# Designing a nanobody against IraM

The target is IraM, an anti-adapter protein from Enterobacteriaceae. The site considered here is formed mostly by beta strands, with adjoining loops and a short piece of helix.

Target sequence: MEWKVVETIASPESGTIFCKVETQYGLNYILWLKGDYYVRTGEIITTSNRGILINDRRRRVWIAQAMPFTSIGWMGFKQKNACPRQPARDGSSVHG

Starting nanobody (VHH): QVQLQESGGGLVQAGGSLRLSCAASGTISEYDPLGWYRQAPGKEREFVATIYGKENPNYADSVKGRFTISRDNAKNTVYLQMNSLKPEDTAVYYCAVLKIEFDRFLDLTAYWGQGTQVTVSS

Predicted starting complex, target first:
Amino acid sequence: MEWKVVETIASPESGTIFCKVETQYGLNYILWLKGDYYVRTGEIITTSNRGILINDRRRRVWIAQAMPFTSIGWMGFKQKNACPRQPARDGSSVHG
Amino acid sequence: QVQLQESGGGLVQAGGSLRLSCAASGTISEYDPLGWYRQAPGKEREFVATIYGKENPNYADSVKGRFTISRDNAKNTVYLQMNSLKPEDTAVYYCAVLKIEFDRFLDLTAYWGQGTQVTVSS
């Protein structure tokens, strides 16, 4: 399943990158990414039973949580995280 | 099981309007996304509009401002109001229920209707 990254918010406090993503089915979600890779707008996240790829390349990143997109929720993440630049701090904590 | 029935298709002149309806039966939550998709001859099926929950619509760029998706949860029905129709909108329109499992793989199962033909003459 492919998710196109529409917008990202890095959380320096939590080591999380929040991604607004869209599927090929036109559904919008917020993914909470952890890891060492700074995901950017326009990249494609591919999910499968073999893990995730970003632009067809394996990166040290995993999905910690997913939730349906809402404008109010997304604005809340933006307000809390005005100074992005801090990808996941240790990258090792939560694996599925 | 989920069953979907589209209606409201037909022949219309360019610049005209149509309203599509899709009645869903079976086990459907108000939080299951509903959508409209279309397939023109010789082309792949493409996204038109989706609605998640009560009022979270999303549209393909080609239909923004002309089409409106809405949902009546009491009737388990989704609608597509199509205004300012163009010959390029000619296609079979499909309704879908998209069930997403928020497990570690974000699995999606799509349940499709049989489709309704929309033909826009110039």
């Amino acid at each position: 399943m492919e998710w196109k990254v529409v917008e990202t918010i890095a959380s320096p406090e939590s080591g999380t990158i929040f991604c607004k993503v869209e599927t090929q089915y036109g559904l919008n979600y917020i993914l909470w990414l952890k890891g060492d890779y700074y995901v950017r707008t326009g990249e494609i996240i591919t999910t499968s039973n073999r893990g995730i790829l970003i632009n067809d390349r394996r990166r040290r990143v995993w999905i910690a949580q997913a939730m349906p997109f809402t404008s109010i929720g997304w604005m809340g993440f933006k307000q809390k995280n005005a100074c992005p630049r801090q990808p996941a701090r240790d990258g090792s904590s939560v694996h599925g | 099981q989920v069953q979907l029935q589209e209606s409201g298709g037909g022949l219309v002149q360019a610049g005209g309007s149509l309203r599509l309806s899709c009645a869903a039966s079976g086990t459907i939550s108000e939080y299951d996304p509903l959508g409209w998709y279309r397939q023109a001859p010789g082309k792949e099926r493409e996204f038109v509009a989706t609605i998640y929950g009560k009022e979270n619509p999303n549209y393909a760029d080609s239909v923004k401002g002309r089409f409106t998706i809405s949902r009546d949860n009491a009737k388990n029905t989704v609608y597509l109001q199509m205004n300012s129709l163009k010959p390029e909108d000619t296609a079979v329109y499909y309704c879908a229920v998209l069930k997403i499992e928020f497990d570690r793989f974000l699995d999606l199962t799509a349940y499709w209707g049989q489709g309704t033909q929309v033909t826009v003459s110039s």

All structures and outcomes here are computed rather than measured, so real binding may differ. Residues are numbered sequentially along each chain, without an antibody numbering scheme, and CDR1 to CDR3 are the nanobody's variable loops. Every change is in the binder, and each mutant is compared with the parent sequence, the best design so far. The starting design has no reliably predicted placement on IraM.

## Mutant 1

If we make T50Y and L98S, do we lose affinity?

Result: Yes, predicted affinity falls. CDR2 gains an aromatic ring and CDR3 trades a hydrophobic side chain for a small polar one. Neither design docks reliably, so the comparison is uncertain and contacts cannot explain it.

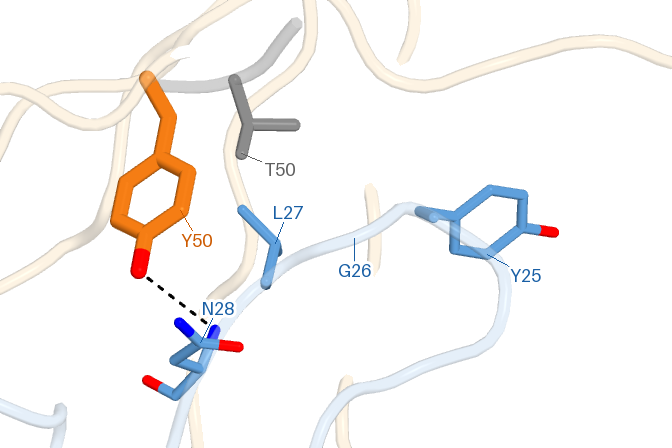
T50Y near target Y25, G26, L27 and N28, with the old side chain gray, the new one orange and the target's residues blue. In every panel, a dashed line is a polar contact in that particular model; some don't hold up in repeat predictions, and the text doesn't count them.

## Mutant 2

Do N56D and R104P damage binding to the target?

Result: They don't; predicted binding improves greatly, and this becomes the parent sequence. A credible pose appears, with D56 in CDR2 resting against target T70 and S71 and hydrogen bonding to the serine's backbone and side chain. A carboxylate suits such donors. P104 makes no lasting contact, though it may stiffen CDR3. Either change could be responsible.

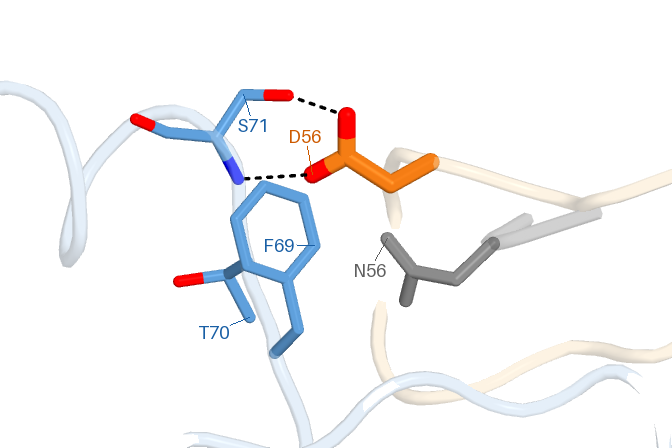
N56D beside target F69, T70 and S71.

## Mutant 3

Does a mutant with K54P and L98V qualify as an improvement?

Result: It qualifies; predicted binding goes up, and both changes carry forward. Neither lysine nor proline at CDR2 position 54 holds a contact here, and V98 meets target Y25 and L27 just as leucine does. The contacts leave the gain unexplained.

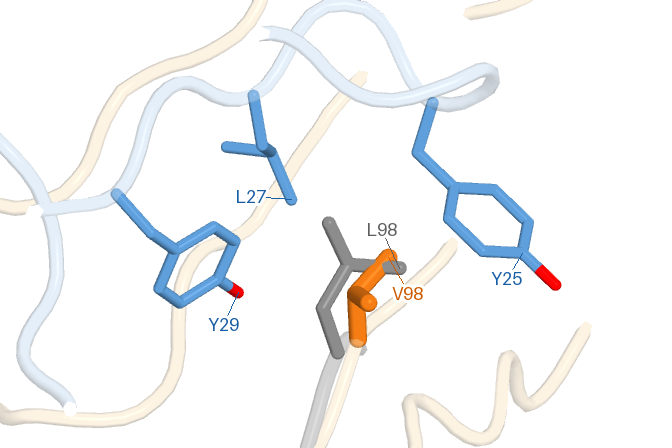
L98V beside target Y25, L27 and Y29.

## Mutant 4

Would P104I and A110I hurt how this binder sticks to the target?

Result: Yes, they are predicted to hurt badly, and no dependable pose remains. In the parent sequence, A110 in CDR3 lies against target Y25, while P104 has no steady partner. Isoleucine may crowd the tyrosine, or removing proline may loosen the loop.

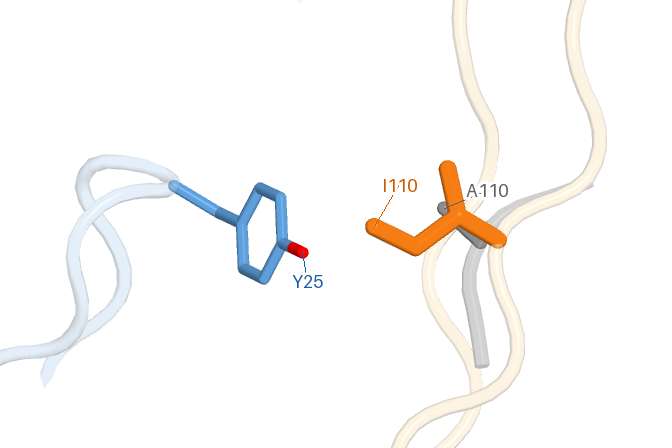
A110I beside target Y25.

## Mutant 5

If we introduce P33Y and L106H, should we expect the binder to improve?

Result: No, expect a steep decline. L106 in CDR3 nestles among target W3, T47, I63 and A66, and its backbone hydrogen bonds to that threonine. Histidine keeps none of this, perhaps fitting the largely nonpolar patch poorly. In CDR1, Y33 retains proline's contact with target L27 and adds target Y29 and a hydrogen bond to the target's N28 backbone, but the whole binder shifts.

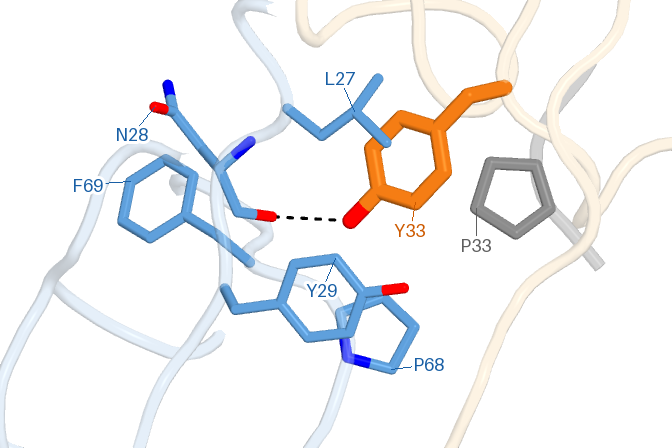
P33Y among target L27, N28, Y29 and P68.

## Mutant 6

If we make Y52L and D107T, do we lose affinity?

Result: Yes, predicted affinity falls sharply. Leucine at CDR2 position 52 still meets target P68, while T107 gives up only glancing contacts with target M1 and W3. However, binder F105 and L106 both stop packing against target T47, despite a new backbone hydrogen bond from the phenylalanine. A disturbed CDR3 may contribute.

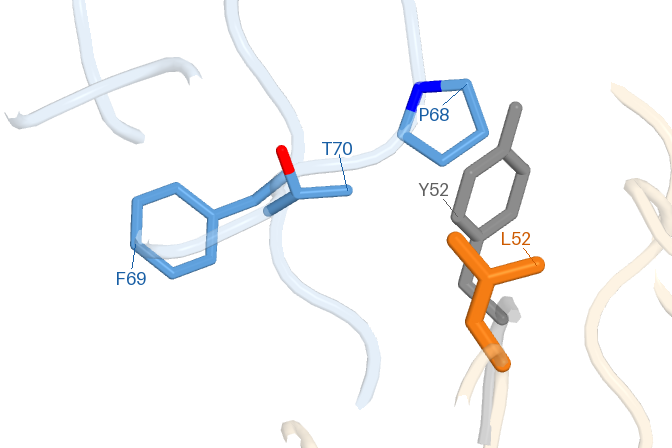
Y52L beside target P68, F69 and T70.

## Mutant 7

Do P33L and D107V damage binding to the target?

Result: They do; modelled binding suffers greatly. L33 reaches target Y29 and P68 as well as L27, and V107 settles against target M1. Yet binder Y37 loses target Y25, and binder F47 and T50 lose target G26. The new hydrophobic contacts seem to come at the expense of existing ones.

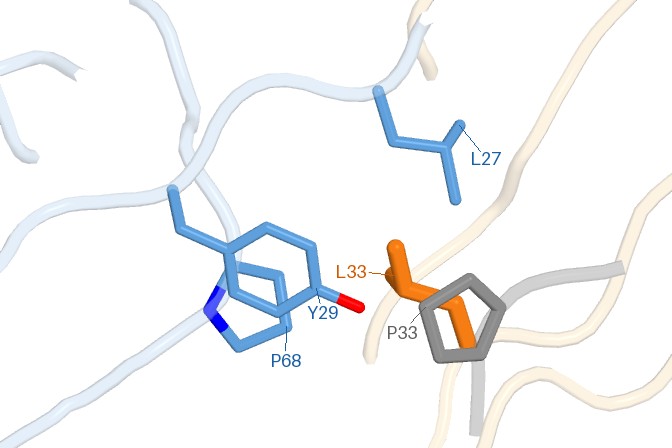
P33L beside target L27, Y29 and P68.

## Mutant 8

If only better binders are kept, does a mutant with P33F and N58T qualify?

Result: It doesn't; predicted binding goes far down. F33 adds target Y29 and P68 to its contact with L27, and the hydrogen bond from CDR2 position 58 moves from the target's G26 backbone to N28. Meanwhile binder V98, F102 and F105 lose their packing with target Y25, A66 and T47, respectively, suggesting a less well seated CDR3.

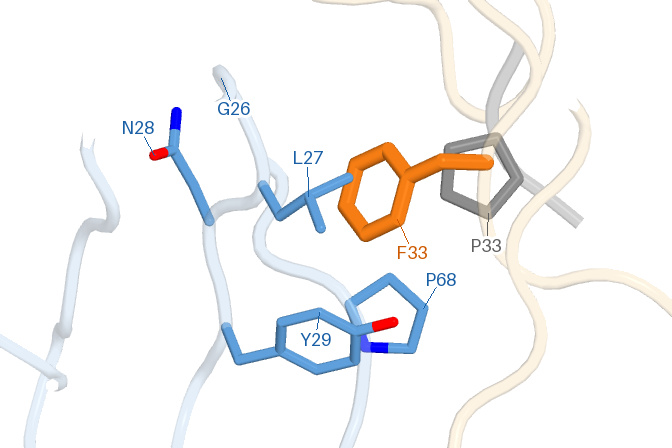
P33F among target L27, N28, Y29 and P68.

## Mutant 9

Would I100F and P104Q weaken the binder's hold?

Result: Yes, they are predicted to weaken it considerably. In CDR3, F100 keeps isoleucine's contact with target Y29 and adds A66, while position 104 still has no regular partner. Binder F105 exchanges packing against target T47 for a backbone hydrogen bond. As in mutant 4, losing proline may alter the loop, but its effect is not isolated.

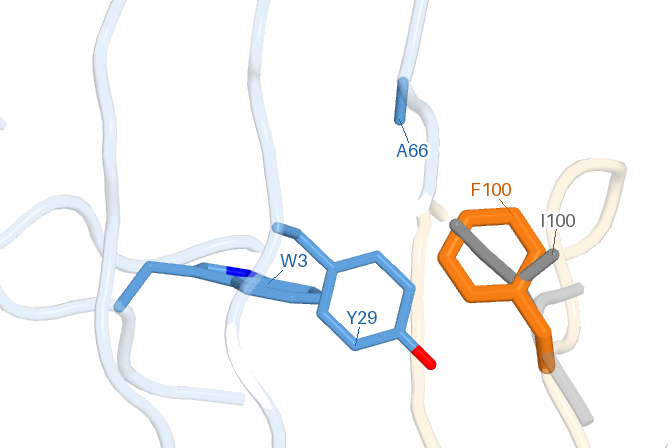
I100F beside target W3, Y29 and A66.

## Mutant 10

If we introduce T50S and D56P, should we expect the binder to improve?

Result: Yes, improvement is expected, and this becomes the parent sequence. S50 drops threonine's hydrogen bond to the target's G26 backbone and only grazes L27, while P56 gives up aspartate's contacts with target T70 and S71. Binder N58 also loses its bond to target G26. In exchange, binder P33 reaches target P68, and binder Y52 lies against target F69 and hydrogen bonds to its backbone. The benefit plausibly comes from how CDR2 presents its other residues.

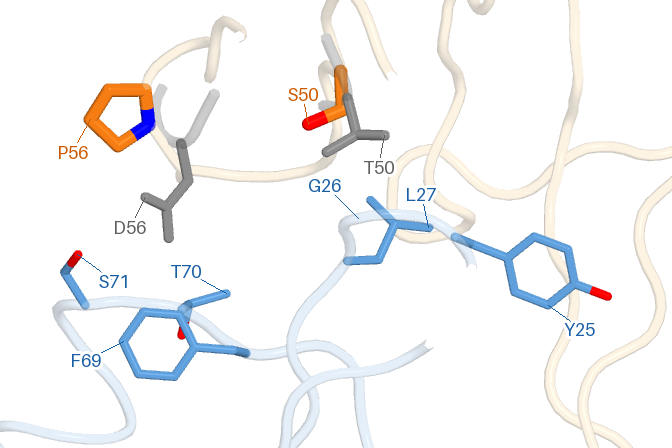
T50S and D56P with target Y25 to L27 and F69 to S71.

## Mutant 11

If we make F105L and L106Y, do we lose affinity?

Result: Yes, computed affinity drops steeply. F105 spreads across target T47, S48 and N49, whereas leucine meets only target G51. Y106 keeps the backbone bond to target T47 and contact with I63 and A66, adding target Q65 and a bond to the A64 backbone. It no longer packs against target W3 or T47, so the new contacts may be poor substitutes.

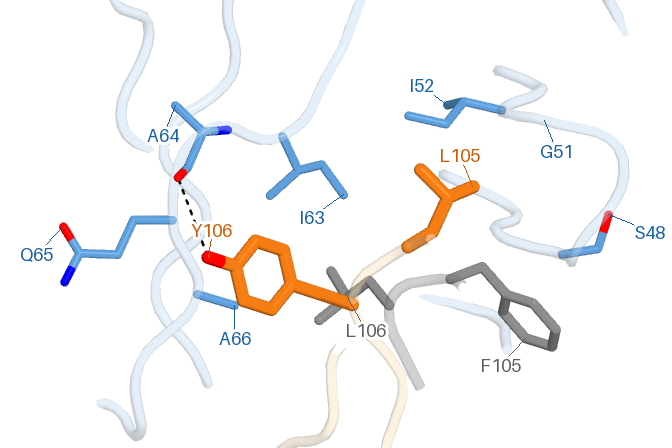
F105L and L106Y near target S48, G51 and I63 to A66.

## Mutant 12

Do V98I and L106N damage binding to the target?

Result: They do; predicted binding suffers severely. I98 keeps target Y25 but loses L27, and polar N106 holds none of leucine's contacts. The binder shifts, separating its P33 from target P68 and its Y52 from target F69. This suggests that leucine at 106 helps anchor the pose.

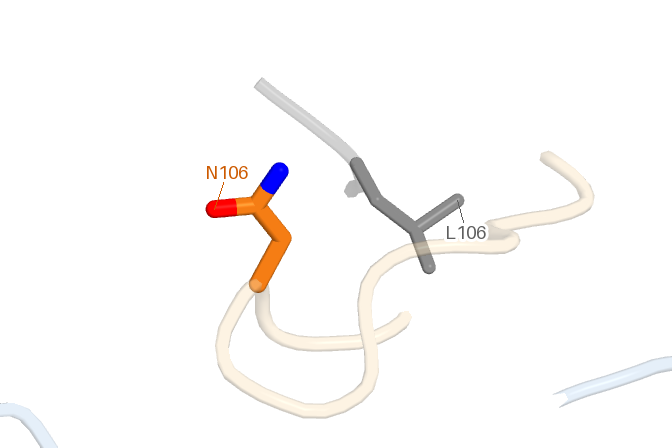
L106N, with the old binder laid onto the new pose and no target residue near enough to draw.

## Mutant 13

Does a mutant with F102W and L106T qualify as a better binder?

Result: It doesn't; predicted binding goes down markedly. In CDR3, W102 meets target M67 and P68 in place of A66. T106 loses the patch around target W3 and I63, perhaps because it cannot match leucine's shape and nonpolar surface. Again the pose moves and binder Y52 leaves target F69.

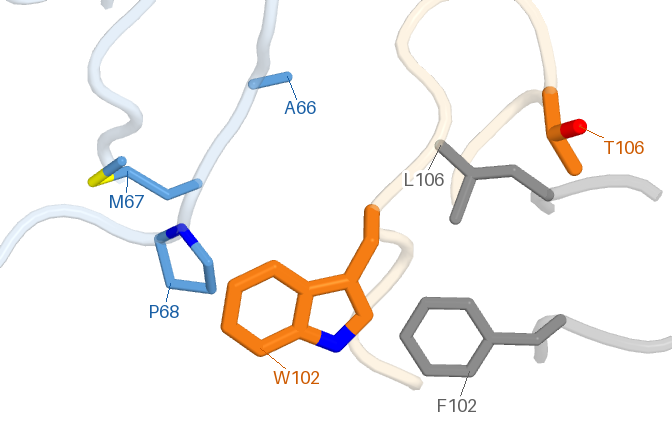
F102W and L106T with target A66, M67 and P68, the old binder laid onto the new pose.

## Mutant 14

Would E55N and L108V hurt how this binder sticks to the target?

Result: Yes, they are predicted to hurt a great deal. In CDR2, N55 keeps target T70 and the bond to the S71 backbone, and adds one to the F69 backbone. It loses glutamate's packing against target F69 and its bond to the S71 side chain. In CDR3, V108 retains target M1, W3, Y25 and Y29 but misses T23. Both replacements are shorter, so reach may matter.

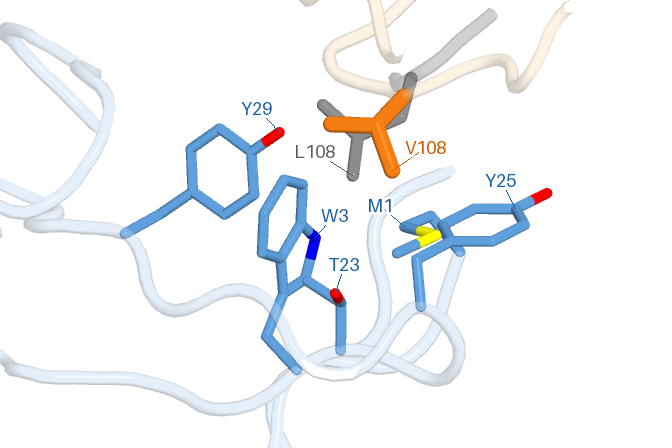
L108V among target M1, W3, T23, Y25 and Y29.

## Mutant 15

If we introduce P33S and L106I, should we expect the binder to improve?

Result: No, expect a large decline. S33 keeps target L27 but loses P68. I106, although as hydrophobic as leucine, finds no stable contact, and the binder moves. Isoleucine branches closer to the backbone, so shape may count as well as chemistry, though P33S could also drive the movement.

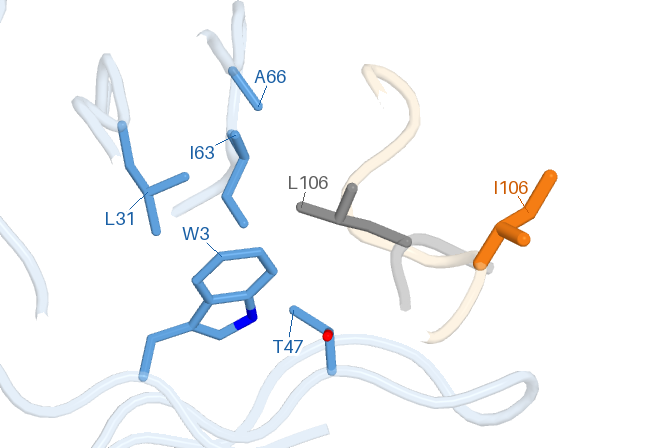
L106I with target W3, L31, T47, I63 and A66.

## Mutant 16

If we make I100K and L106R, do we lose affinity?

Result: Yes, predicted affinity falls greatly, and the binder can no longer be placed reliably. In the parent sequence, I100 touches target Y29, A66, M67 and P68, while L106 occupies the patch by target W3 and I63. Burying positive charges against these largely nonpolar surfaces is probably costly.

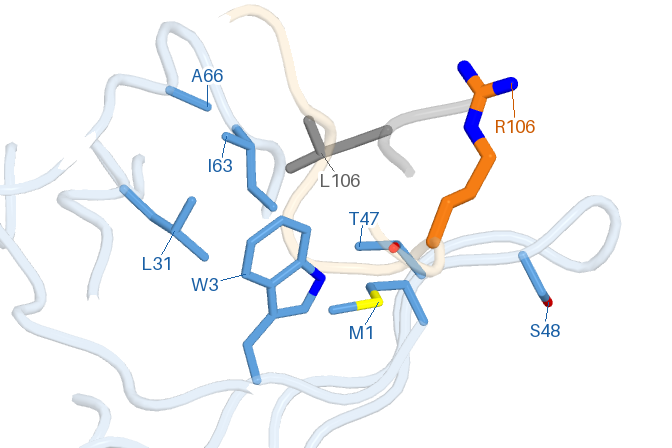
L106R laid onto the earlier design's pose, near target W3, T47, I63 and A66.

## Mutant 17

Do F105S and D107E damage binding to the target?

Result: They do; modelled binding suffers heavily. S105 touches target S48 and forms a backbone hydrogen bond to target T47, but lacks the ring's packing against T47 and N49. E107 merely brushes target M1, and binder I100 loses target M67 and P68. A hydrogen bond may not replace a broad aromatic surface.

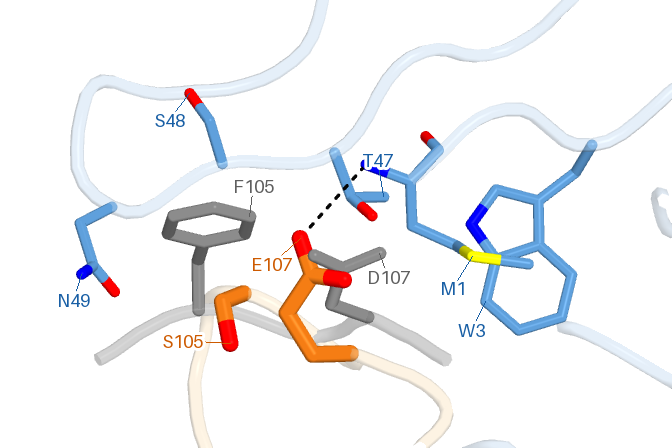
F105S and D107E near target M1, W3 and T47 to N49.

## Mutant 18

Does a mutant with Y31I and S50I qualify as an improvement?

Result: It doesn't; predicted binding goes down sharply. In CDR1, I31 loses tyrosine's faint contact with target P68. I50 presses against target G26 and L27, but binder P33, Y52 and P54 lose their packing with target P68, F69 and T70, respectively. Bulk at 50 may pull the binder off that stretch, a reading compatible with mutants 1 and 10.

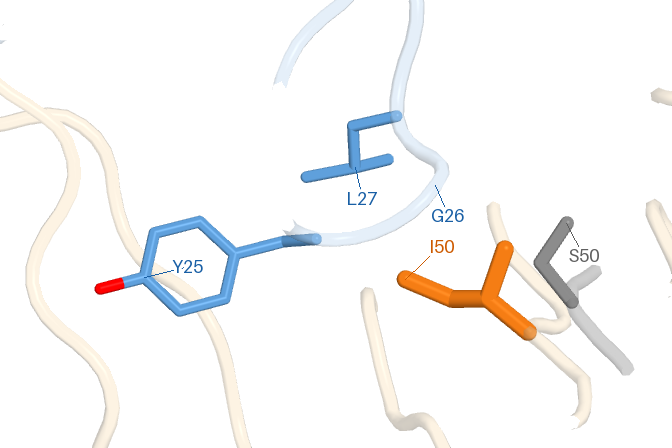
S50I beside target Y25, G26 and L27.

## Mutant 19

Would L106H and D107P weaken the binder's hold?

Result: Yes, they are predicted to weaken it greatly. P107 rests on target W3, which aspartate only skims, but histidine again keeps none of the contacts of L106. Binder F102, F105 and L108 also lose packing with target A66, T47 and T23, respectively, suggesting that the disruption spreads along CDR3.

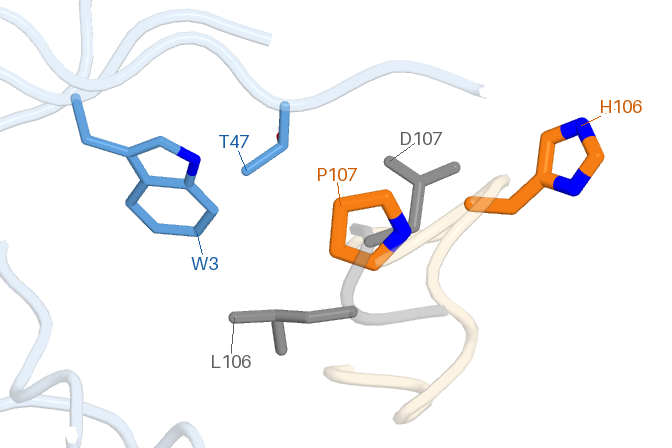
L106H and D107P near target W3 and T47, the old binder laid onto the new pose.

## The resulting design

The best design is mutant 10, predicted to bind far better than the start and modelled with a confident interface. It carries T50S, K54P, N56P (by way of D56), L98V and R104P.

Final sequence: QVQLQESGGGLVQAGGSLRLSCAASGTISEYDPLGWYRQAPGKEREFVASIYGPEPPNYADSVKGRFTISRDNAKNTVYLQMNSLKPEDTAVYYCAVVKIEFDPFLDLTAYWGQGTQVTVSS

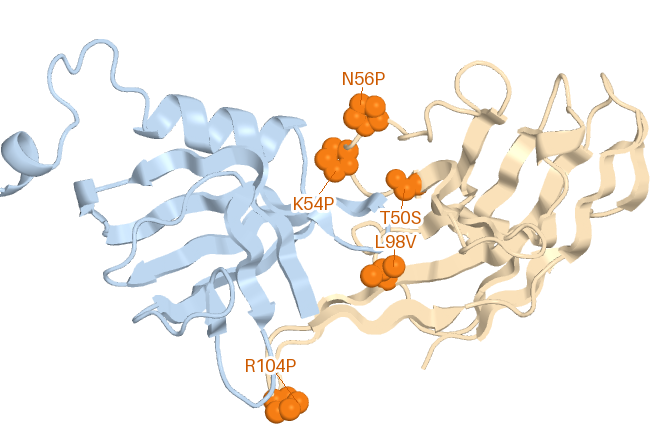
The final complex, with the target pale blue, the binder pale orange and the side chains that differ from the start as orange spheres.

## What IraM wants from a binder

The predictions favor a hydrophobic CDR3 laid across the target's strands. They point to leucine at 106 for target W3, T47, I63 and A66, an aromatic ring at 105 for target T47 to N49, isoleucine at 100 for target Y29 and A66 to P68, and leucine at 108 for the surface around target W3 and T23. Binder F102 adds contact with target A66, while V98, A110 and framework residues Y37 and W112 gather around target Y25.

Along target P68 to S71, the predictions favor packing combined with hydrogen bonds. Binder P33 and P54 supply compact nonpolar surfaces, and Y52 and E55 both pack and bond. A small residue at binder position 50 and prolines at 56 and 104 accompany the gains with little direct contact, possibly by shaping the loops.

Because the changes come in pairs, each single-position preference is an inference. With that limit, the predictions favor leaving binder L106 and P33 alone, keeping charge away from 100 and 106, avoiding bulk at 50 and 110, and not shortening 55, 105 or 108. They also discourage adding local contacts that displace existing ones elsewhere in the interface.